# Side-chain replacements in a nanobody against a tail assembly chaperone

The surface that the nanobody covers on its target, a tail assembly chaperone, is largely helical, with hydrophobic side chains and exposed glycines flanked by glutamates. All structures and outcomes here are computed, so each change in binding is a prediction rather than a measurement.

Target sequence: MANPIKGEIAFDADGTPYKLVFDFNAIVAIEEEFDIKMEDLGEVMGAKASSFRKVFQIGLQRFHDDVTEEEAGDIITAVGTAEASQLITRAFQASFPATEAGNTNARPQKAKGRRTG

Starting nanobody: QVQLVETGGGLVQTGGSLRLSCKASGRTFYLYTMGWFRQAPGKERDFVAKIDPFGLSTTYADSVKGRFTISRDNASNMVYLLMNNLKPEDTAVYYCAATRGPSRSLFYESDYEYWGQGTQVTVSS

A model of the two together, with the target as the first chain:
Amino acid sequence: MANPIKGEIAFDADGTPYKLVFDFNAIVAIEEEFDIKMEDLGEVMGAKASSFRKVFQIGLQRFHDDVTEEEAGDIITAVGTAEASQLITRAFQASFPATEAGNTNARPQKAKGRRTG
Amino acid sequence: QVQLVETGGGLVQTGGSLRLSCKASGRTFYLYTMGWFRQAPGKERDFVAKIDPFGLSTTYADSVKGRFTISRDNASNMVYLLMNNLKPEDTAVYYCAATRGPSRSLFYESDYEYWGQGTQVTVSS
């Protein structure tokens, strides 16, 4: 593979090449599936294997629209859960570079008098 | 169960940079929210930064925002804290911490289940 283009991440599973990307349609699909805020998605995927698998399947849909949930699970097994989780992380970071790292919705140190900007 | 080992501490001049690393043992690193805390002499362990299990959401204490960056690599079971523009008040023992489960607070020592032994960061004037 040459280089990632606009948030796609290339990988192989059992000799088959795949591309993972979380484009806008993937975000819509995630929101429709889980009814959660995107900042909570990492914890949701960490809590339930079915959520992890579904997000992985959604990330494959742009380039592999015929991959079923069960097949996505087989791909995760083939690459391993640690690698699959890192692939998701890389794909999200590539599509949504941090806008501003920050203490949003946090409660530490009596969060008061804070300004954005 | 997770065992955590921090490395990368040391002595650095004001304005300098340092990257701390935390190696986590175990097969299920991706299940954990990871955090960095620090403890100056005579003080409690204070929250520095946290990162969710897949690295999709990060949160920082106000005192380090814009200067520190937390990241993770689930393939190698690593968490990092990149510290730029260091100040004498950043001098502390830095601890890596881990916990499971959906929680929104995770800003206090009591919220985390597993801890490393810490690495010293000293920022000289």

Numbering is sequential along each chain, not by an antibody scheme. At the outset, binder Phe54 in CDR2 lies among target Gly42, Met45, Phe52, Ser85 and Ile88. Binder Tyr30 in CDR1 rests beside it, and framework Asn74 hydrogen-bonds to target Ser85 and Gln86. Each variant is made from the parent, the best design so far, and compared with it. Replacements always refer to the binder.

## Proline 102 to threonine

Changing proline 102 to threonine in CDR3 leaves predicted binding essentially unchanged. Proline grazes target Glu43, and threonine settles more fully against it. The closer contact brings no evident benefit, so the parent stays.

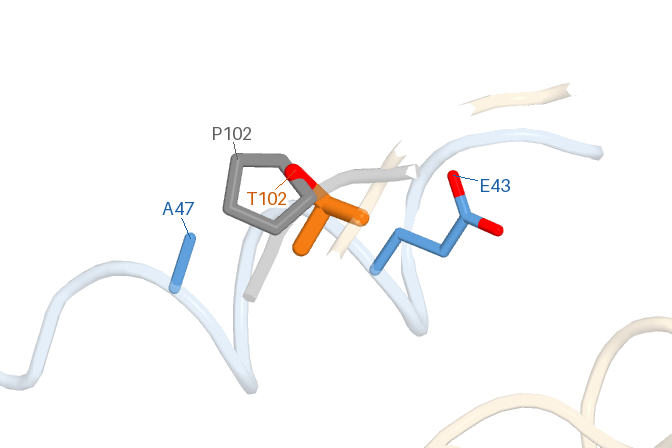
Proline 102 to threonine near target Glu43 and Ala47, with the old side chain gray, the new one orange and target residues blue. Here and below, any dashes link polar atoms that lie close in one sampled model; the text goes by what most predictions agree on, which may be fewer bonds.

## Phenylalanine 54 to threonine

Replacing phenylalanine 54 with threonine is predicted to be severely damaging. The ring fills the space among target Gly42, Met45, Phe52, Ser85 and Ile88, with a backbone hydrogen bond to Thr89. The variant cannot be placed reliably, probably because a small polar side chain leaves this mostly nonpolar hollow unfilled.

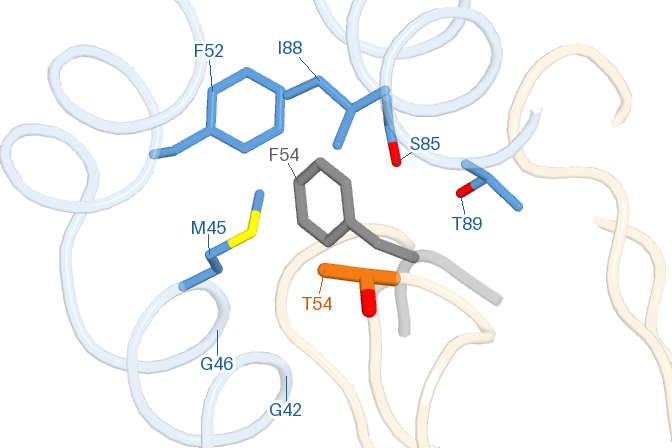
Phenylalanine 54 to threonine, with target Gly42, Met45, Phe52, Ser85, Ile88 and Thr89.

## Glycine 55 to proline and phenylalanine 107 to methionine

Glycine 55 to proline, together with phenylalanine 107 to methionine, is predicted to be tolerated, without clear gain. The nanobody binds in a different modelled orientation. Position 55 in CDR2 exchanges a faint contact with target Gln93 for Met45, Gly46 and Phe52, while position 107 in CDR3 loses its hold on target Ala106, Arg107 and Pro108. Gains and losses may cancel, and neither replacement is kept.

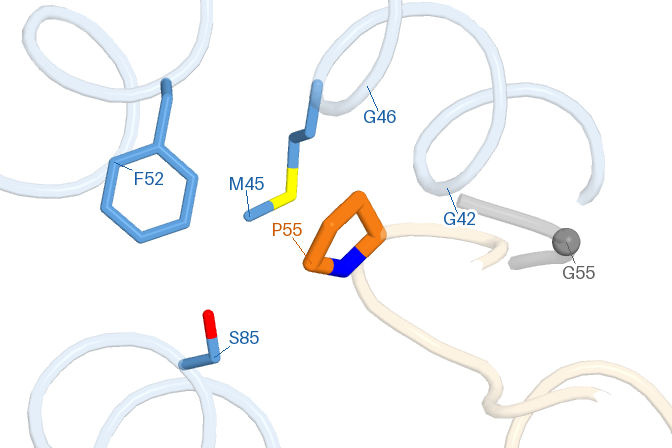
Glycine 55 to proline, with the old binder laid onto the new pose beside target Met45, Gly46 and Phe52.

## Serine 57 to alanine, threonine 58 to tyrosine and proline 102 to glycine

The combination of serine 57 to alanine, threonine 58 to tyrosine and proline 102 to glycine is favored by the calculation. Thr58 has no lasting contact, whereas Tyr58 lies along target Ala98, Thr99 and Glu100. It hydrogen-bonds to the backbone of Ala98 and pairs its own backbone with Thr99 and Ala101. Ala57 loosens the contact with target Glu39, and Gly102 only brushes Glu43.

As the pose shifts, binder Thr33 gains a hydrogen bond to target Glu43 and binder Lys65 a salt bridge to target Glu100. The long tyrosine plausibly extends the interface, although its contribution is not isolated. All three replacements enter the new parent.

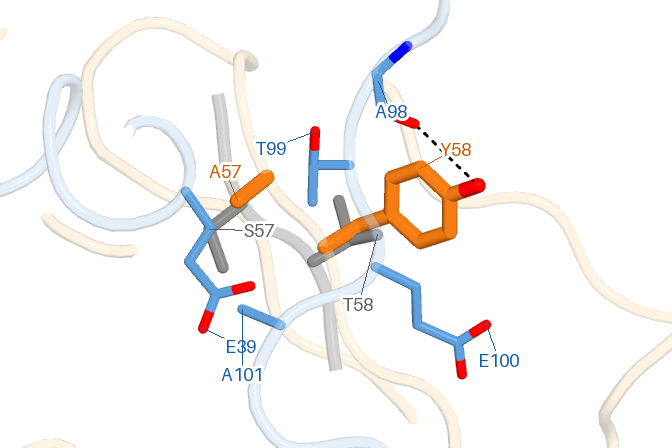
Threonine 58 to tyrosine and serine 57 to alanine, with target Glu39 and Ala98 to Ala101.

## Proline 53 to serine, phenylalanine 54 to leucine and tyrosine 108 to arginine

Predicted binding is greatly reduced by proline 53 to serine, phenylalanine 54 to leucine and tyrosine 108 to arginine, made together. In the parent, Pro53 covers target Gly42, Glu43 and Gly46, Phe54 occupies its hollow, and CDR3 Tyr108 meets target Ala111 and Arg114. No dependable complex emerges for the variant. Loss of the Phe54 ring is a likely cause, given the threonine result, but a looser CDR2 or repulsion from target Arg114 could contribute.

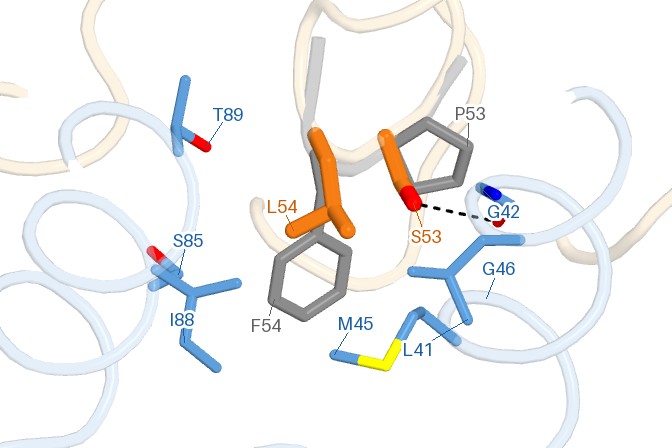
Phenylalanine 54 to leucine and proline 53 to serine, with target Gly42, Met45, Gly46 and Ile88.

## Aspartate 52 to serine and glycine 102 to histidine

Aspartate 52 to serine with glycine 102 to histidine is strongly disfavored by the calculation. In the parent, CDR2 Asp52 sits against target Gly42 and Glu43, which Gly102 just reaches. The variant's position on the target is uncertain, and the effects of the two replacements cannot be separated.

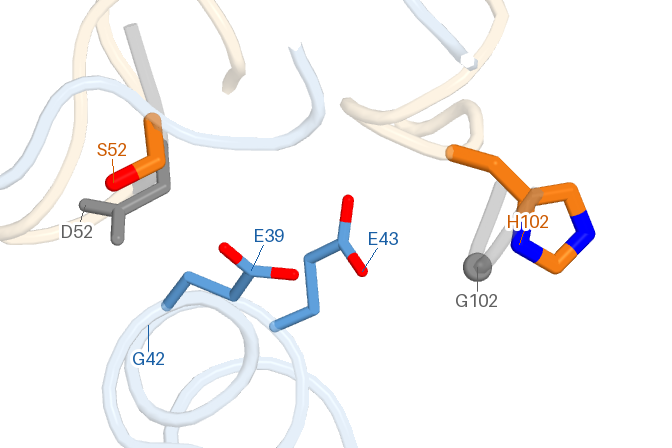
Aspartate 52 to serine and glycine 102 to histidine, with target Glu39, Gly42 and Glu43.

## Leucine 56 to isoleucine

Leucine 56 to isoleucine in CDR2 is predicted to weaken binding. Both side chains reach target Leu41 and Phe92, but isoleucine gives up Gly42 and a backbone hydrogen bond to Thr99. The pose shifts, separating binder Tyr30 from target Phe52 and binder Thr33 and Pro53 from target Glu43, while binder Leu31 presses onto target Gly46. The cost may lie in this repositioning, since the hydrophobic character is preserved.

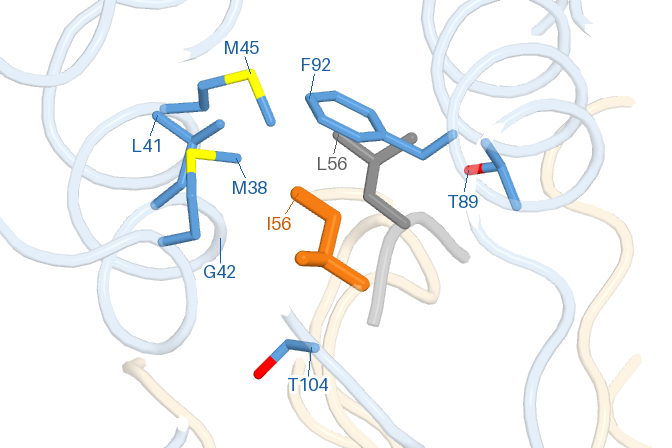
Leucine 56 to isoleucine, with target Met38, Leu41, Gly42 and Phe92.

## Alanine 57 to serine and phenylalanine 107 to isoleucine

With alanine 57 to serine and phenylalanine 107 to isoleucine, the nanobody is predicted to bind more weakly. The restored serine hydrogen-bonds to the backbone of target Glu39, while Ile107 loses a marginal contact with target Pro108. Binder Thr33 no longer bonds to target Glu43, and binder Pro53 leaves target Gly46. The new bond apparently fails to offset these losses, and the parent stands.

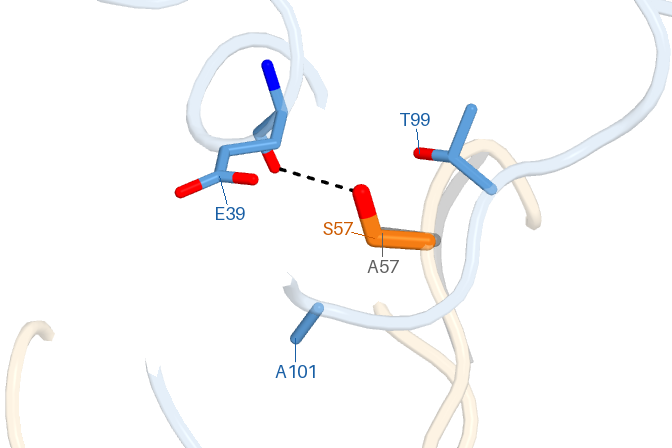
Alanine 57 to serine, with target Glu39, Thr99 and Ala101.

## Aspartate 52 to threonine

The single change of aspartate 52 to threonine is predicted to weaken binding sharply. Aspartate lies against target Gly42 and Glu43, whereas the variant yields no trustworthy pose. These contacts do not explain why an acid should be preferred beside a glutamate. Its carboxylate may help shape CDR2, a role that would also fit the earlier serine variant.

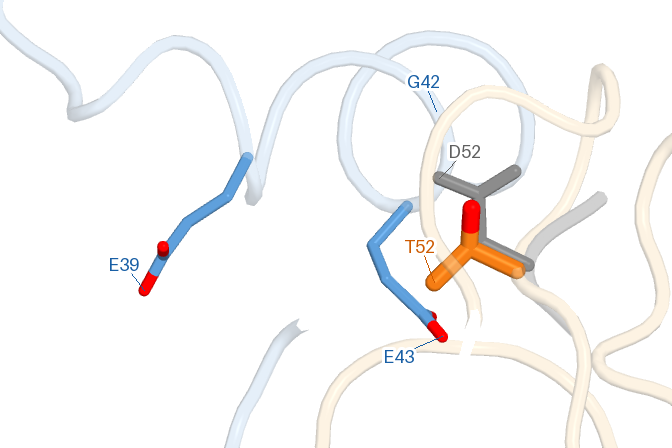
Aspartate 52 to threonine, with the variant laid onto the parent's pose near target Glu39, Gly42 and Glu43.

## Leucine 31 to serine and leucine 56 to isoleucine

Pairing leucine 31 to serine with leucine 56 to isoleucine is predicted to strengthen binding. In CDR1, Leu31 only skims target Gly46, but Ser31 fits against it. Ile56 again retains target Leu41 and Phe92. Binder Tyr58 loses its backbone bond to target Thr99, and the salt bridge from binder Lys65 disappears.

Because isoleucine alone is disfavored in the same parent, the serine accounts for the reversal. A small side chain probably lets CDR1 approach the exposed glycine without displacing its neighbors. Both replacements are carried forward.

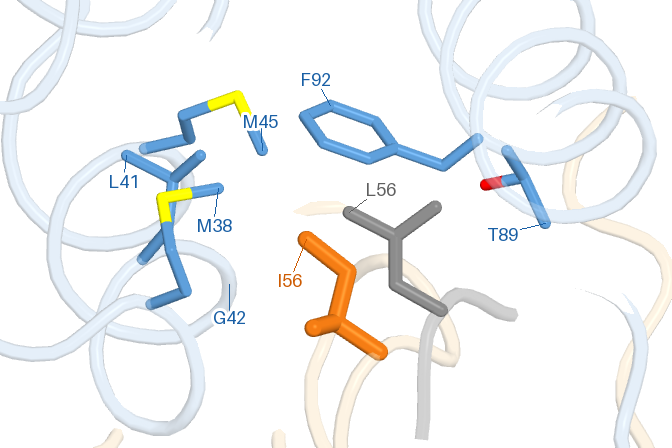
Leucine 56 to isoleucine, with target Leu41, Gly42, Met45 and Phe92.

## Tyrosine 30 to arginine

Tyrosine 30 to arginine is heavily disfavored by the calculation. The tyrosine ring rests on target Phe52, Thr81 and Ser85, and with arginine no credible arrangement is found. A flexible, charged side chain is presumably a poor substitute for a flat ring on this uncharged patch.

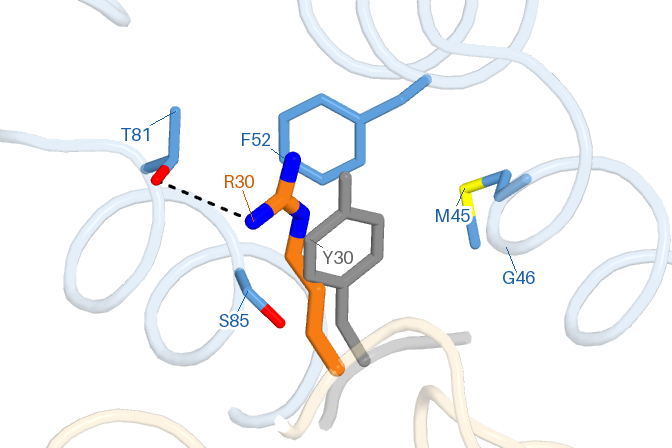
Tyrosine 30 to arginine, with target Phe52, Thr81 and Ser85.

## Tyrosine 30 to proline

Predicted binding also falls steeply on changing tyrosine 30 to proline. Proline touches target Gly46 instead of the tyrosine's partners, and the pose shifts so that binder Phe29 meets target Phe52 and Thr81. This neighboring ring evidently does not compensate, and proline may also distort CDR1.

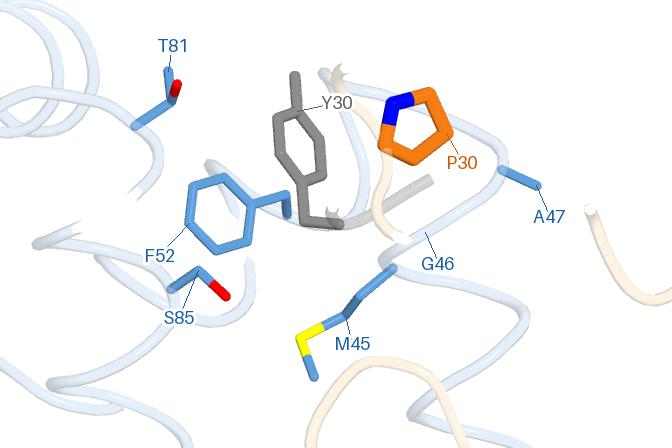
Tyrosine 30 to proline, with target Gly46, Phe52, Thr81 and Ser85.

## Tyrosine 30 to phenylalanine, glycine 102 to tyrosine and phenylalanine 107 to tyrosine

Together, tyrosine 30 to phenylalanine, glycine 102 to tyrosine and phenylalanine 107 to tyrosine are predicted to be highly damaging. Phe30 keeps target Thr81 and Ser85 but loses Phe52. Tyr102 leans on target Glu43, and Tyr107 remains peripheral.

In the shifted pose, binder Arg104 forms salt bridges with target Glu39 and Asp40, but binder Ser31, Pro53 and Phe54 lose target Gly46, Glu43 and Ile88, respectively. The central fit seems to matter more than the added charge pairs, though the loss cannot be assigned to the missing hydroxyl at position 30.

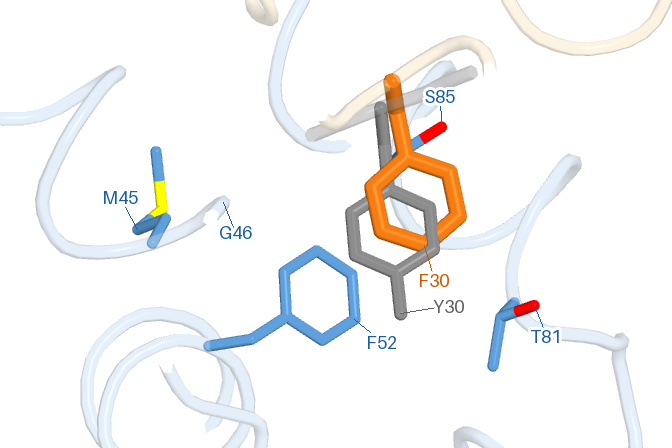
Tyrosine 30 to phenylalanine, with target Phe52, Thr81 and Ser85.

## Arginine 27 to leucine

Arginine 27 to leucine in CDR1 is predicted to be advantageous. Neither residue makes a persistent contact with the target, but binder Ser31 gains a hydrogen bond to the backbone of target Gly46. The effect is probably indirect, perhaps through the conformation of the loop. This variant becomes the parent.

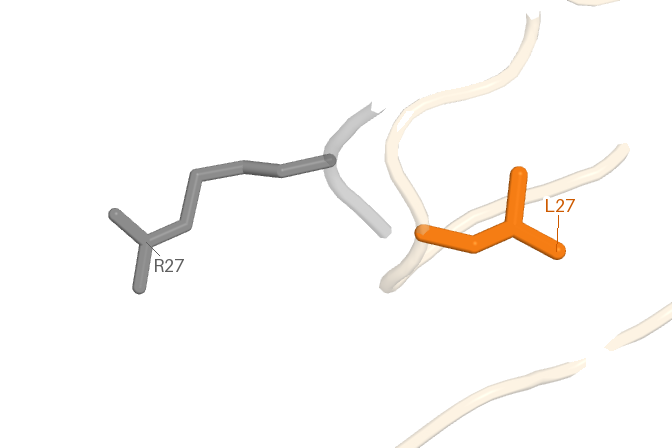
Arginine 27 to leucine, with the old binder laid onto the new pose and no target residue close enough to draw.

## Isoleucine 56 to aspartate

Replacing isoleucine 56 with aspartate greatly reduces predicted binding. Isoleucine covers target Leu41 and Phe92, whereas the variant has no well-defined placement. Burying a carboxylate against these nonpolar side chains would be costly, which likely explains the result.

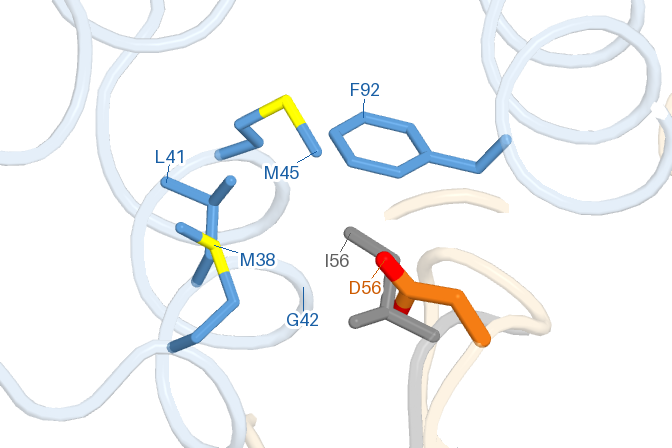
Isoleucine 56 to aspartate, with the variant laid onto the parent's pose near target Leu41, Met45 and Phe92.

## The resulting design and what the target asks of a binder

The best design carries Leu27, Ser31, Ile56, Ala57, Tyr58 and Gly102. It is predicted to bind far more tightly than the starting nanobody, with a confidently modelled interface.

Final sequence: QVQLVETGGGLVQTGGSLRLSCKASGLTFYSYTMGWFRQAPGKERDFVAKIDPFGIAYTYADSVKGRFTISRDNASNMVYLLMNNLKPEDTAVYYCAATRGGSRSLFYESDYEYWGQGTQVTVSS

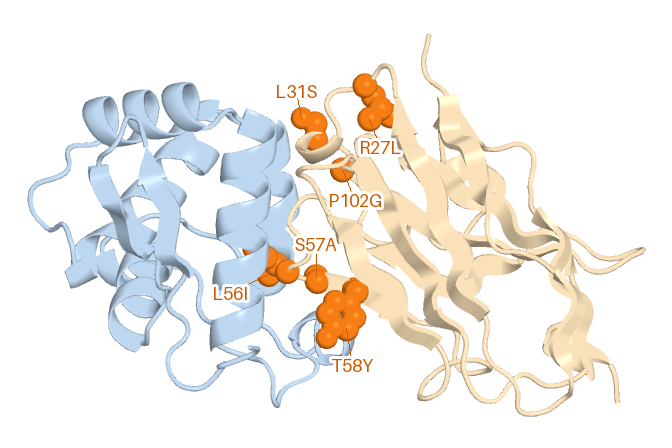
The final complex, with the target pale blue, the binder pale orange and side chains that differ from the start as orange spheres.

The predictions favor an interface carried by CDR1 and CDR2. Phenylalanine at binder position 54 fills the hollow by target Met45, Phe52 and Ile88, and tyrosine at 30 covers target Phe52, Thr81 and Ser85. Position 56 needs a hydrophobic side chain for target Leu41 and Phe92, with isoleucine favored only when accompanied by Ser31, whose small size appears to suit target Gly46. Binder Asp52 is best retained, and Leu27 helps without touching the target. Binder Pro53 over target Gly42, Tyr58 against target Glu100 and framework Asn74 at target Ser85 and Gln86 complete the surface, though none is tested alone.

The calculations argue against shrinking the rings at 30 and 54, placing charge at 30 or 56, and accepting new polar contacts at the rim at the expense of the central fit.